User: The target is a DRTGG domain-containing protein from Oscillospiraceae. The site consists of two largely hydrophobic helical stretches and their adjoining loops, and the binder is a nanobody.

Target sequence: MKRGAFEMQIGEMAQTCGWKLLAGEKGTGNEVDGCYVGDLLSWVMARAQAGNVWLTVMGNVNAVAVATLTEVSAIVLTESAALDAEAAVKAEQQGIPVYTCAENTYETAVQVYEKLGQ

Starting nanobody: EVQLVESGGGLVQPGGSLRLSCAASGFTSGVQVESWVRQAPGKGLEWIGRIADDGIIYYNPSLKSLVTISRDNSKNTLYLQMNSLRAEDTATYYCAKYVLEGDGSPHGTVTVYWGQGTTVTVSS

The two are predicted to dock like this:
Amino acid sequence: MKRGAFEMQIGEMAQTCGWKLLAGEKGTGNEVDGCYVGDLLSWVMARAQAGNVWLTVMGNVNAVAVATLTEVSAIVLTESAALDAEAAVKAEQQGIPVYTCAENTYETAVQVYEKLGQ
Amino acid sequence: EVQLVESGGGLVQPGGSLRLSCAASGFTSGVQVESWVRQAPGKGLEWIGRIADDGIIYYNPSLKSLVTISRDNSKNTLYLQMNSLRAEDTATYYCAKYVLEGDGSPHGTVTVYWGQGTTVTVSS
């Protein structure tokens, strides 16, 4: 089994990990390719890669814009961080899934790592 | 105020090549990332790739073998080289510039500037 052959969809990962979808349902078929962890927009804009699951506590409209730019597979708001109403509208319009989970960012990153590694 | 103007589109035969340009004008401060996207007739936007301030380039894996992004900072111009074009590459090609602006906060404000697009038609 090749590493890229998993082709896990973000909706499948979210269901397995117990993450709640807040917006962007049209994008739940996005394929996952790695993970990016960060709360600095400048670093995320420069370094996140297409297909990454982006773990952050930033639920604002700027995070959604960066998610569109970088083509992440989804935003996961860790520690139950809230998604702003304006951000939810933008995420829905642009098809960017935004999830929330109760786990902290480290725990969530481990979940993603385990789901991508076999 | 930032303005982006794409050029270089036109009619090209299958197998041909084109180089698109995106000339930027206006002053910005802060972190910038520039991107190429395209929209085929009747389709949604498809990202092609992006280049960050530090020169690191990321491509859509599906298009990586067909395109090359470059930038000439002295001319404030972004380029998209396309090779081995096929009919399916017929689209309007846009450049975009994402600028992180703010009062020094790392969460700042992201502003997106779009060009008007340049049309590429690949036809026999």

How do they meet?

Advisor: All structures and binding outcomes here are computed predictions, not measurements. With each chain numbered sequentially, the nanobody's CDR1 lies against target Ser42, Met45 and Leu69. CDR2 covers target Met45 through Gln49, while CDR3 reaches Leu41, Asn62, Ala65 and Leu69. Each variant is compared with the template, the best nanobody so far.

User: Binder Arg50 hydrogen-bonds to the backbone of target Met45 and Ala48 and rests against Leu69 and Thr70. What does p.Arg50Thr do to the interaction?

Advisor: It is predicted to loosen it, and no reliable pose emerges. Threonine is probably too short to reach those backbone carbonyls.

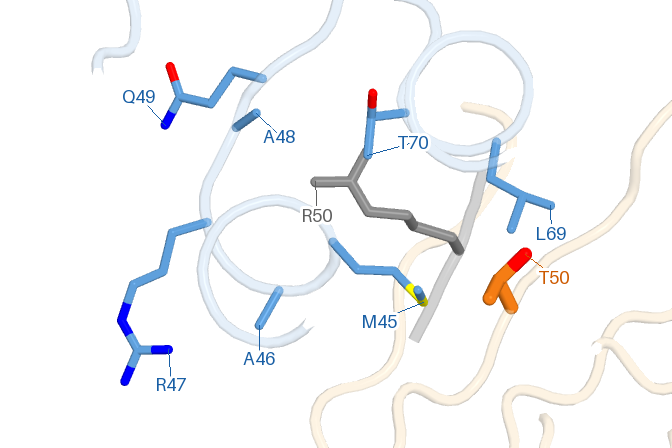
Replacement p.Arg50Thr near target Met45, Ala48 and Leu69, with the old side chain gray, the new one orange and target residues blue. Only one of the repeated predictions is pictured each time, with dashes for its possible hydrogen bonds; the description keeps to bonds found in a majority of the models.

User: Binder Ala52 sits against target Ala46. With p.Ala52Trp, is binding tightened or loosened?

Advisor: Loosened, according to the prediction. The nanobody has no clear placement, perhaps because an indole cannot fit where a methyl group meets the helix.

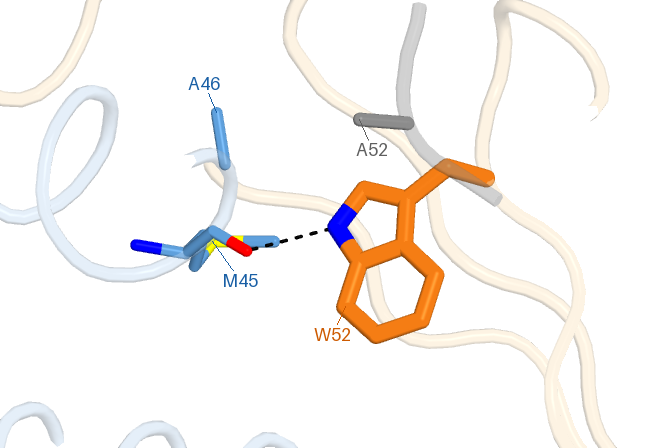
Replacement p.Ala52Trp beside target Met45 and Ala46.

User: Consider p.Arg50Tyr/p.Ile56Leu/p.Tyr98Arg/p.Pro106Asn. Besides binder Arg50's contacts, Tyr98 leans on target Leu69, Ile56 grazes target Arg47, and Pro106 brushes target Leu40 and Leu41. Would this variant bind less well than the template?

Advisor: Yes, far less well in the prediction, with no dependable pose. Losing the arginine's hydrogen bonds and placing a charge by target Leu69 could both hurt, but their effects cannot be separated.

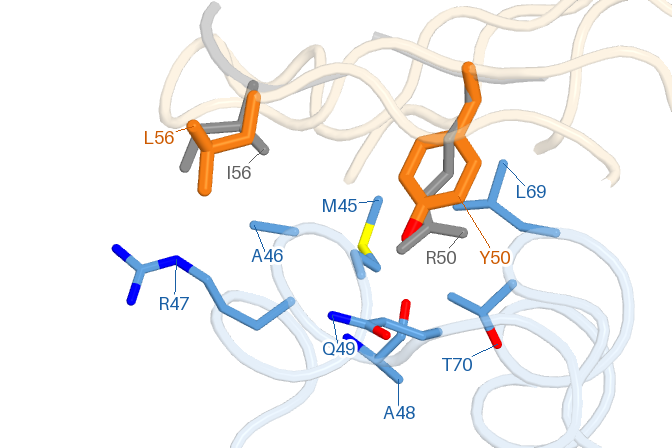
Replacements p.Arg50Tyr/p.Ile56Leu laid onto the earlier pose, near target Met45, Arg47 and Ala48.

User: Binder Leu100 nestles against target Leu41, Ser42 and Met45. Say what p.Leu100Phe does to the interaction.

Advisor: It loosens the modelled interaction and leaves the pose uncertain. Both residues are hydrophobic, so the larger, flat ring may simply be a poorer fit.

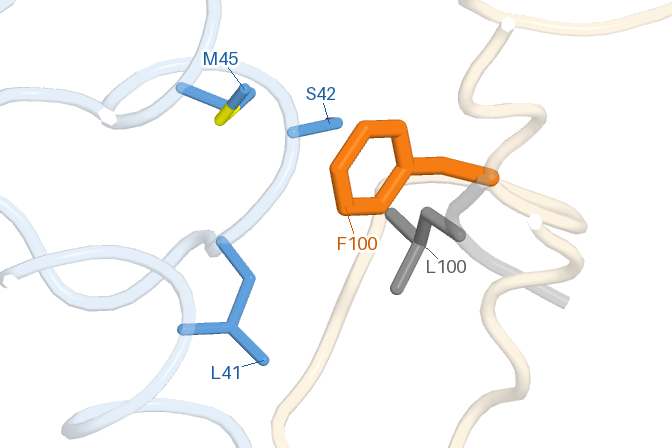
Replacement p.Leu100Phe with target Leu41, Ser42 and Met45.

User: Binder Val31 touches target Ser42. With p.Val31Tyr, is binding tightened or loosened?

Advisor: Tightened, by the look of the prediction, and this becomes the template. Tyr31 still touches target Ser42. Elsewhere, binder Arg50 gains a hydrogen bond to the backbone of target Ala46, and binder Ile56 settles against target Ala46 and Arg47. The larger side chain may help seat CDR2 indirectly.

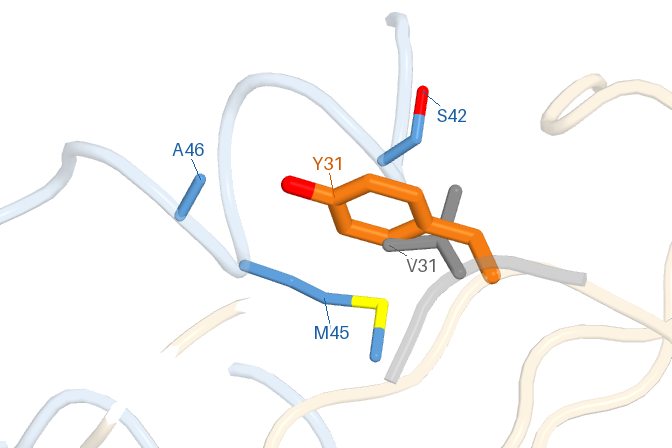
Replacement p.Val31Tyr near target Ser42, Met45 and Ala46.

User: Binder Ile56 now meets target Ala46 and Arg47, Leu100 covers the target's Leu41 patch, Pro106 touches target Met58, and Gly108's backbone hydrogen-bonds to target Asn62. Would p.Ile56Leu/p.Leu100Pro/p.Pro106Leu/p.Gly108Val bind less well?

Advisor: Yes, predicted binding is far weaker, without a credible pose. Moving a proline and removing a glycine could reshape CDR3, though no single replacement can be blamed.

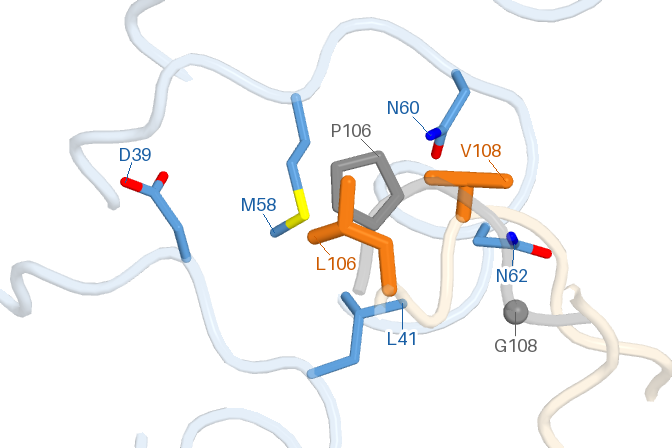
Replacements p.Pro106Leu/p.Gly108Val laid onto the earlier pose, near target Leu41, Met58 and Asn62.

User: Binder Asp54 forms a salt bridge with target Arg47, and Tyr98 contacts target Ala65 and Leu69. Binder Asp103 has no steady partner, while Gly104 shares a backbone hydrogen bond with target Leu41. What does p.Asp54Glu/p.Tyr98Trp/p.Asp103Glu/p.Gly104Tyr do?

Advisor: It greatly tightens the predicted interaction, and all four replacements enter the template. Glu54 keeps the salt bridge, Trp98 adds target Thr68, and Tyr104 trades the backbone bond for contact with target Leu40. Glu103 lies against target Leu40 and Ser42, hydrogen-bonding to the backbone of Leu41 and Ser42 and to the serine's hydroxyl. Binder Ile56 loses target Ala46, and binder Pro106 loses target Met58.

Glutamate's extra reach plausibly lets it cap the start of the helix, where exposed backbone NH groups welcome a carboxylate. This variant alone cannot assign the credit, however.

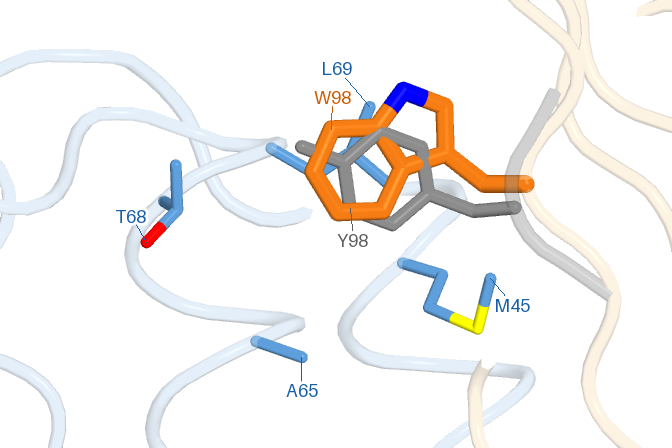
Replacement p.Tyr98Trp with target Ala65, Thr68 and Leu69.

User: Binder Tyr104 rests on target Leu40. With p.Tyr104Glu, is binding tightened or loosened?

Advisor: Loosened, as modelled. Glu104 touches target Leu40 and hydrogen-bonds to Leu41 and Ser42, but binder Glu103 loses its bonds to that backbone and its contact with target Leu40. The two carboxylates seem to compete for one site, and the aromatic contact is gone.

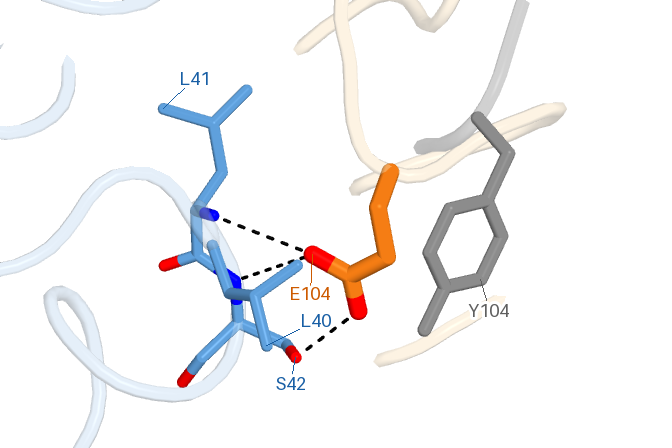
Replacement p.Tyr104Glu beside target Leu40, Leu41 and Ser42.

User: Binder Tyr58 lies along target Arg47 and Gln49. Would p.Tyr58Lys bind less well than the template?

Advisor: No, it is expected to bind better, and it becomes the template. Lys58 keeps both neighbours, and binder Ile56 regains target Ala46. No new salt bridge appears, so the contacts explain little; a flexible chain may let CDR2 sit closer.

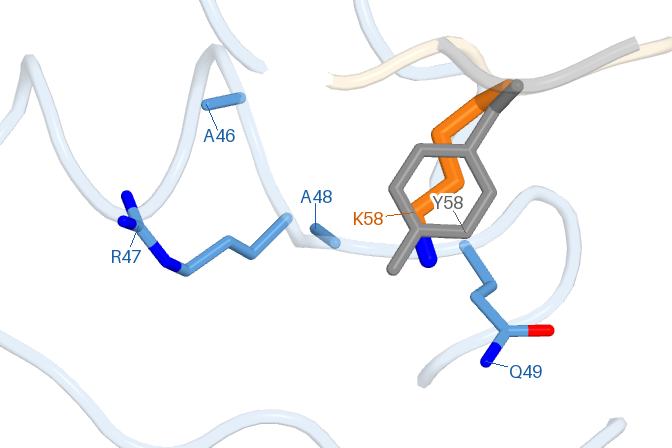
Replacement p.Tyr58Lys near target Arg47 and Gln49.

User: Binder Trp98 spans target Ala65, Thr68 and Leu69. Say what the reversal p.Trp98Tyr does.

Advisor: Nothing notable; the predicted interaction holds, and the template keeps tryptophan. Tyrosine retains only target Leu69, suggesting that an aromatic ring there suffices and that the earlier large gain owes more to the accompanying replacements.

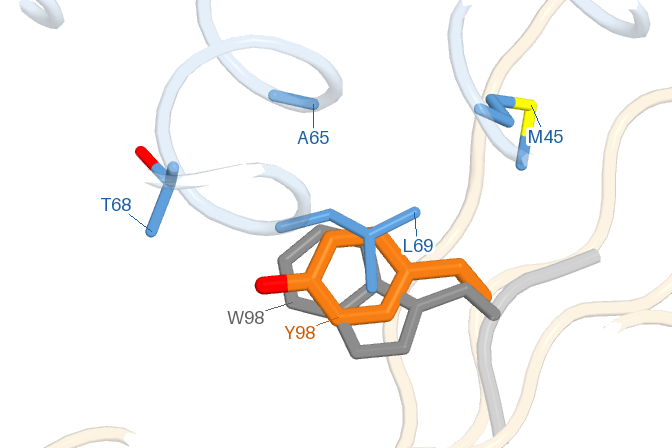
Replacement p.Trp98Tyr with target Ala65, Thr68 and Leu69.

User: Binder Gly108 hydrogen-bonds through its backbone to target Asn62. With p.Gly108Glu, is binding tightened or loosened?

Advisor: Seemingly neither in the prediction, so glycine stays. Glutamate keeps the bond and adds contact with target Leu41. It is probably tolerated because the bond needs only the main chain.

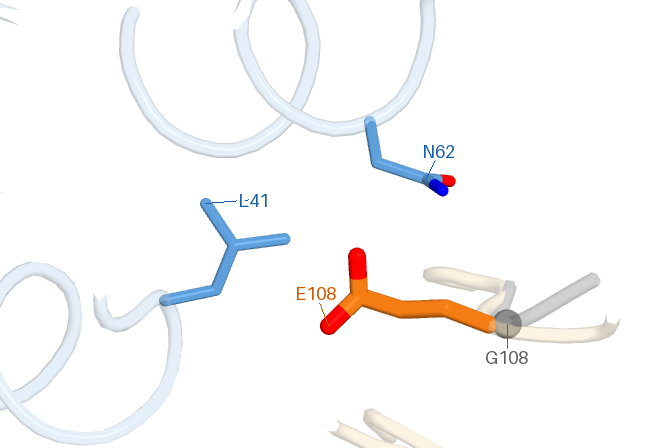
Replacement p.Gly108Glu beside target Leu41 and Asn62.

User: Binder Val33 and Arg50 both meet target Met45 and Leu69, Tyr104 covers target Leu40, and Thr109 skims target Asn62. Would p.Val33Ile/p.Arg50Leu/p.Tyr104Leu/p.Thr109Ser bind less well?

Advisor: Yes, computed binding is much weaker, and the pose is unresolved. Leucine cannot supply the arginine's hydrogen bonds, a likely cause given p.Arg50Thr, though the other replacements may contribute.

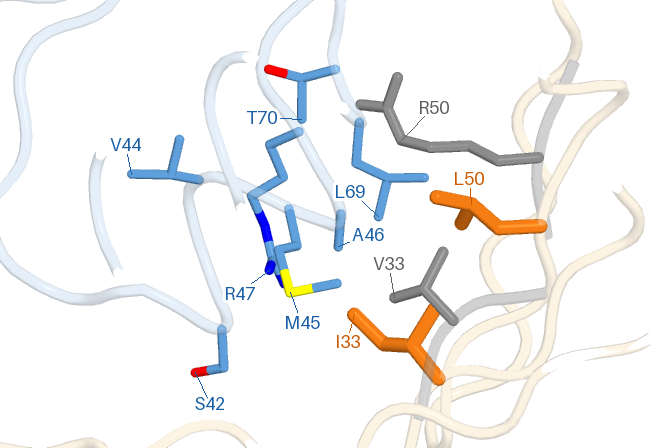
Replacements p.Val33Ile/p.Arg50Leu near target Met45, Leu69 and Thr70.

User: Back at binder Trp98, on target Ala65, Thr68 and Leu69, what does p.Trp98Arg do?

Advisor: It sharply loosens the predicted interaction, leaving no trustworthy pose. Since tyrosine serves about as well as tryptophan, the likely problem is exchanging an aromatic ring for a charge on a mostly nonpolar surface.

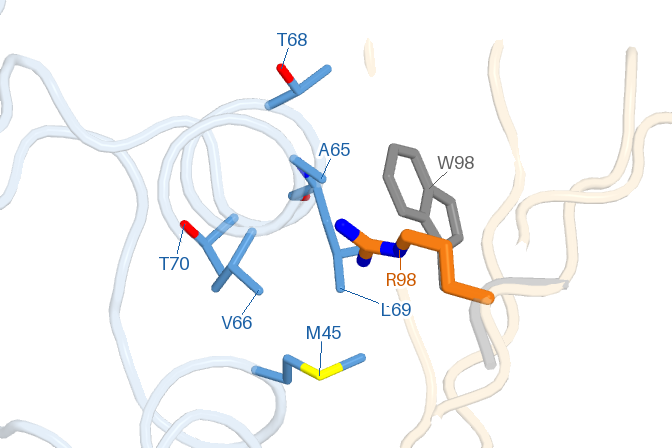
Replacement p.Trp98Arg laid onto the earlier pose, near target Ala65, Thr68 and Leu69.

User: Consider p.Tyr31Phe/p.Val33Glu/p.Ala52Thr/p.Trp98Phe. Tyr31 touches target Ser42 and Met45, Val33 target Met45 and Leu69, Ala52 target Ala46, and Trp98 the patch just described. Is binding tightened or loosened?

Advisor: Greatly loosened in the prediction, and the pose shifts. Phe31 and Thr52 have no steady contacts, Glu33 only grazes target Met45, and Phe98 moves to target Ser42, Met45 and Val66. New contacts form elsewhere, but binder Glu54 loses its salt bridge and Arg50 its bond to target Ala48. A carboxylate between hydrophobic residues is a plausible cause, though it is not tested alone.

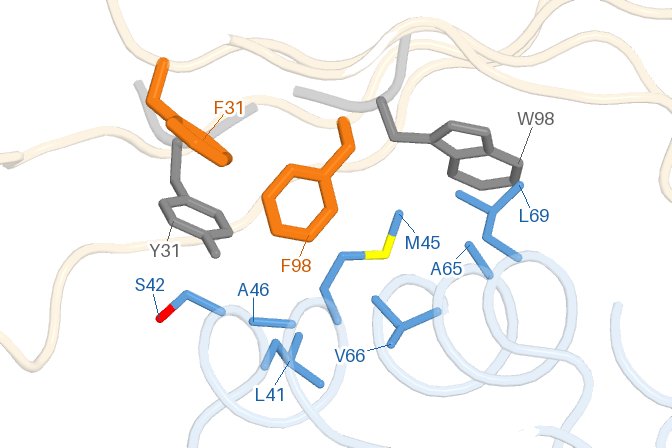
Replacements p.Tyr31Phe/p.Trp98Phe near target Ser42, Met45 and Val66.

User: Binder Lys58 contacts target Arg47 and Gln49, and Tyr104 target Leu40. The backbones of binder Gly108 and Val110 bond to target Asn62, with the valine also touching target Ala65. Would p.Lys58Trp/p.Tyr104Val/p.Gly108Asp/p.Val110His bind less well?

Advisor: Yes, it is expected to bind far less well, with no convincing placement. Histidine might crowd target Asn62 and Ala65, but the cause remains open among these replacements.

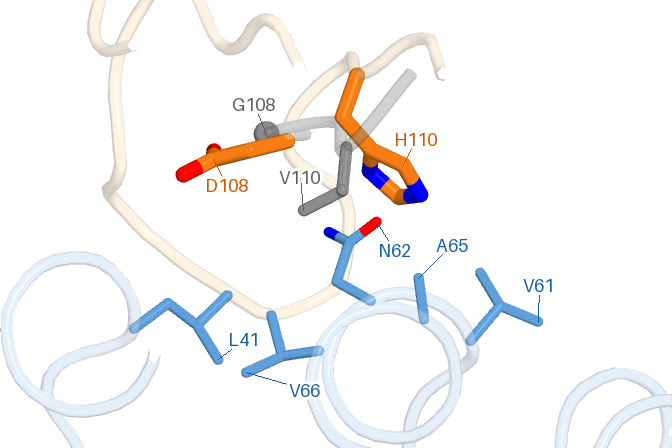
Replacements p.Gly108Asp/p.Val110His laid onto the earlier pose, near target Leu41, Asn62 and Ala65.

User: Which design ranks best overall?

Advisor: The one carrying p.Val31Tyr/p.Asp54Glu/p.Tyr58Lys/p.Tyr98Trp/p.Asp103Glu/p.Gly104Tyr. It is predicted to bind far better than the start, with a confidently modelled interface.

Its sequence: EVQLVESGGGLVQPGGSLRLSCAASGFTSGYQVESWVRQAPGKGLEWIGRIADEGIIKYNPSLKSLVTISRDNSKNTLYLQMNSLRAEDTATYYCAKWVLEGEYSPHGTVTVYWGQGTTVTVSS

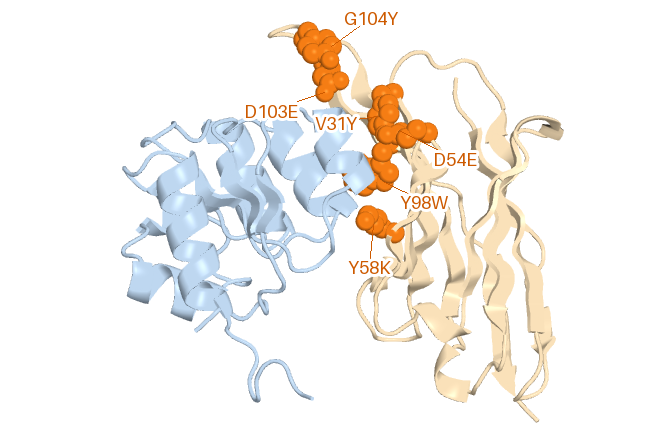
The whole final complex, with the target pale blue, the binder pale orange and side chains that differ from the start as orange spheres.

User: What does this target want from a binder?

Advisor: The predictions favor a hydrophobic centre flanked by hydrogen bonds to the target's backbone. On the binder, that means Val33 and Leu100 against target Met45, and tryptophan or tyrosine at 98 over target Leu69. Binder Arg50 bonds to the far end of the first helical stretch, Glu103 to its start, and the backbone at 108 and 110 to target Asn62. Around these, the favored binder has Tyr31, a small Ala52, Lys58, Tyr104 and an acidic residue at 54 facing target Arg47.

They disfavor replacing binder Arg50, putting bulky rings at 52 or 100, bringing charge onto the nonpolar patch at 98, and adding a competing carboxylate at 104.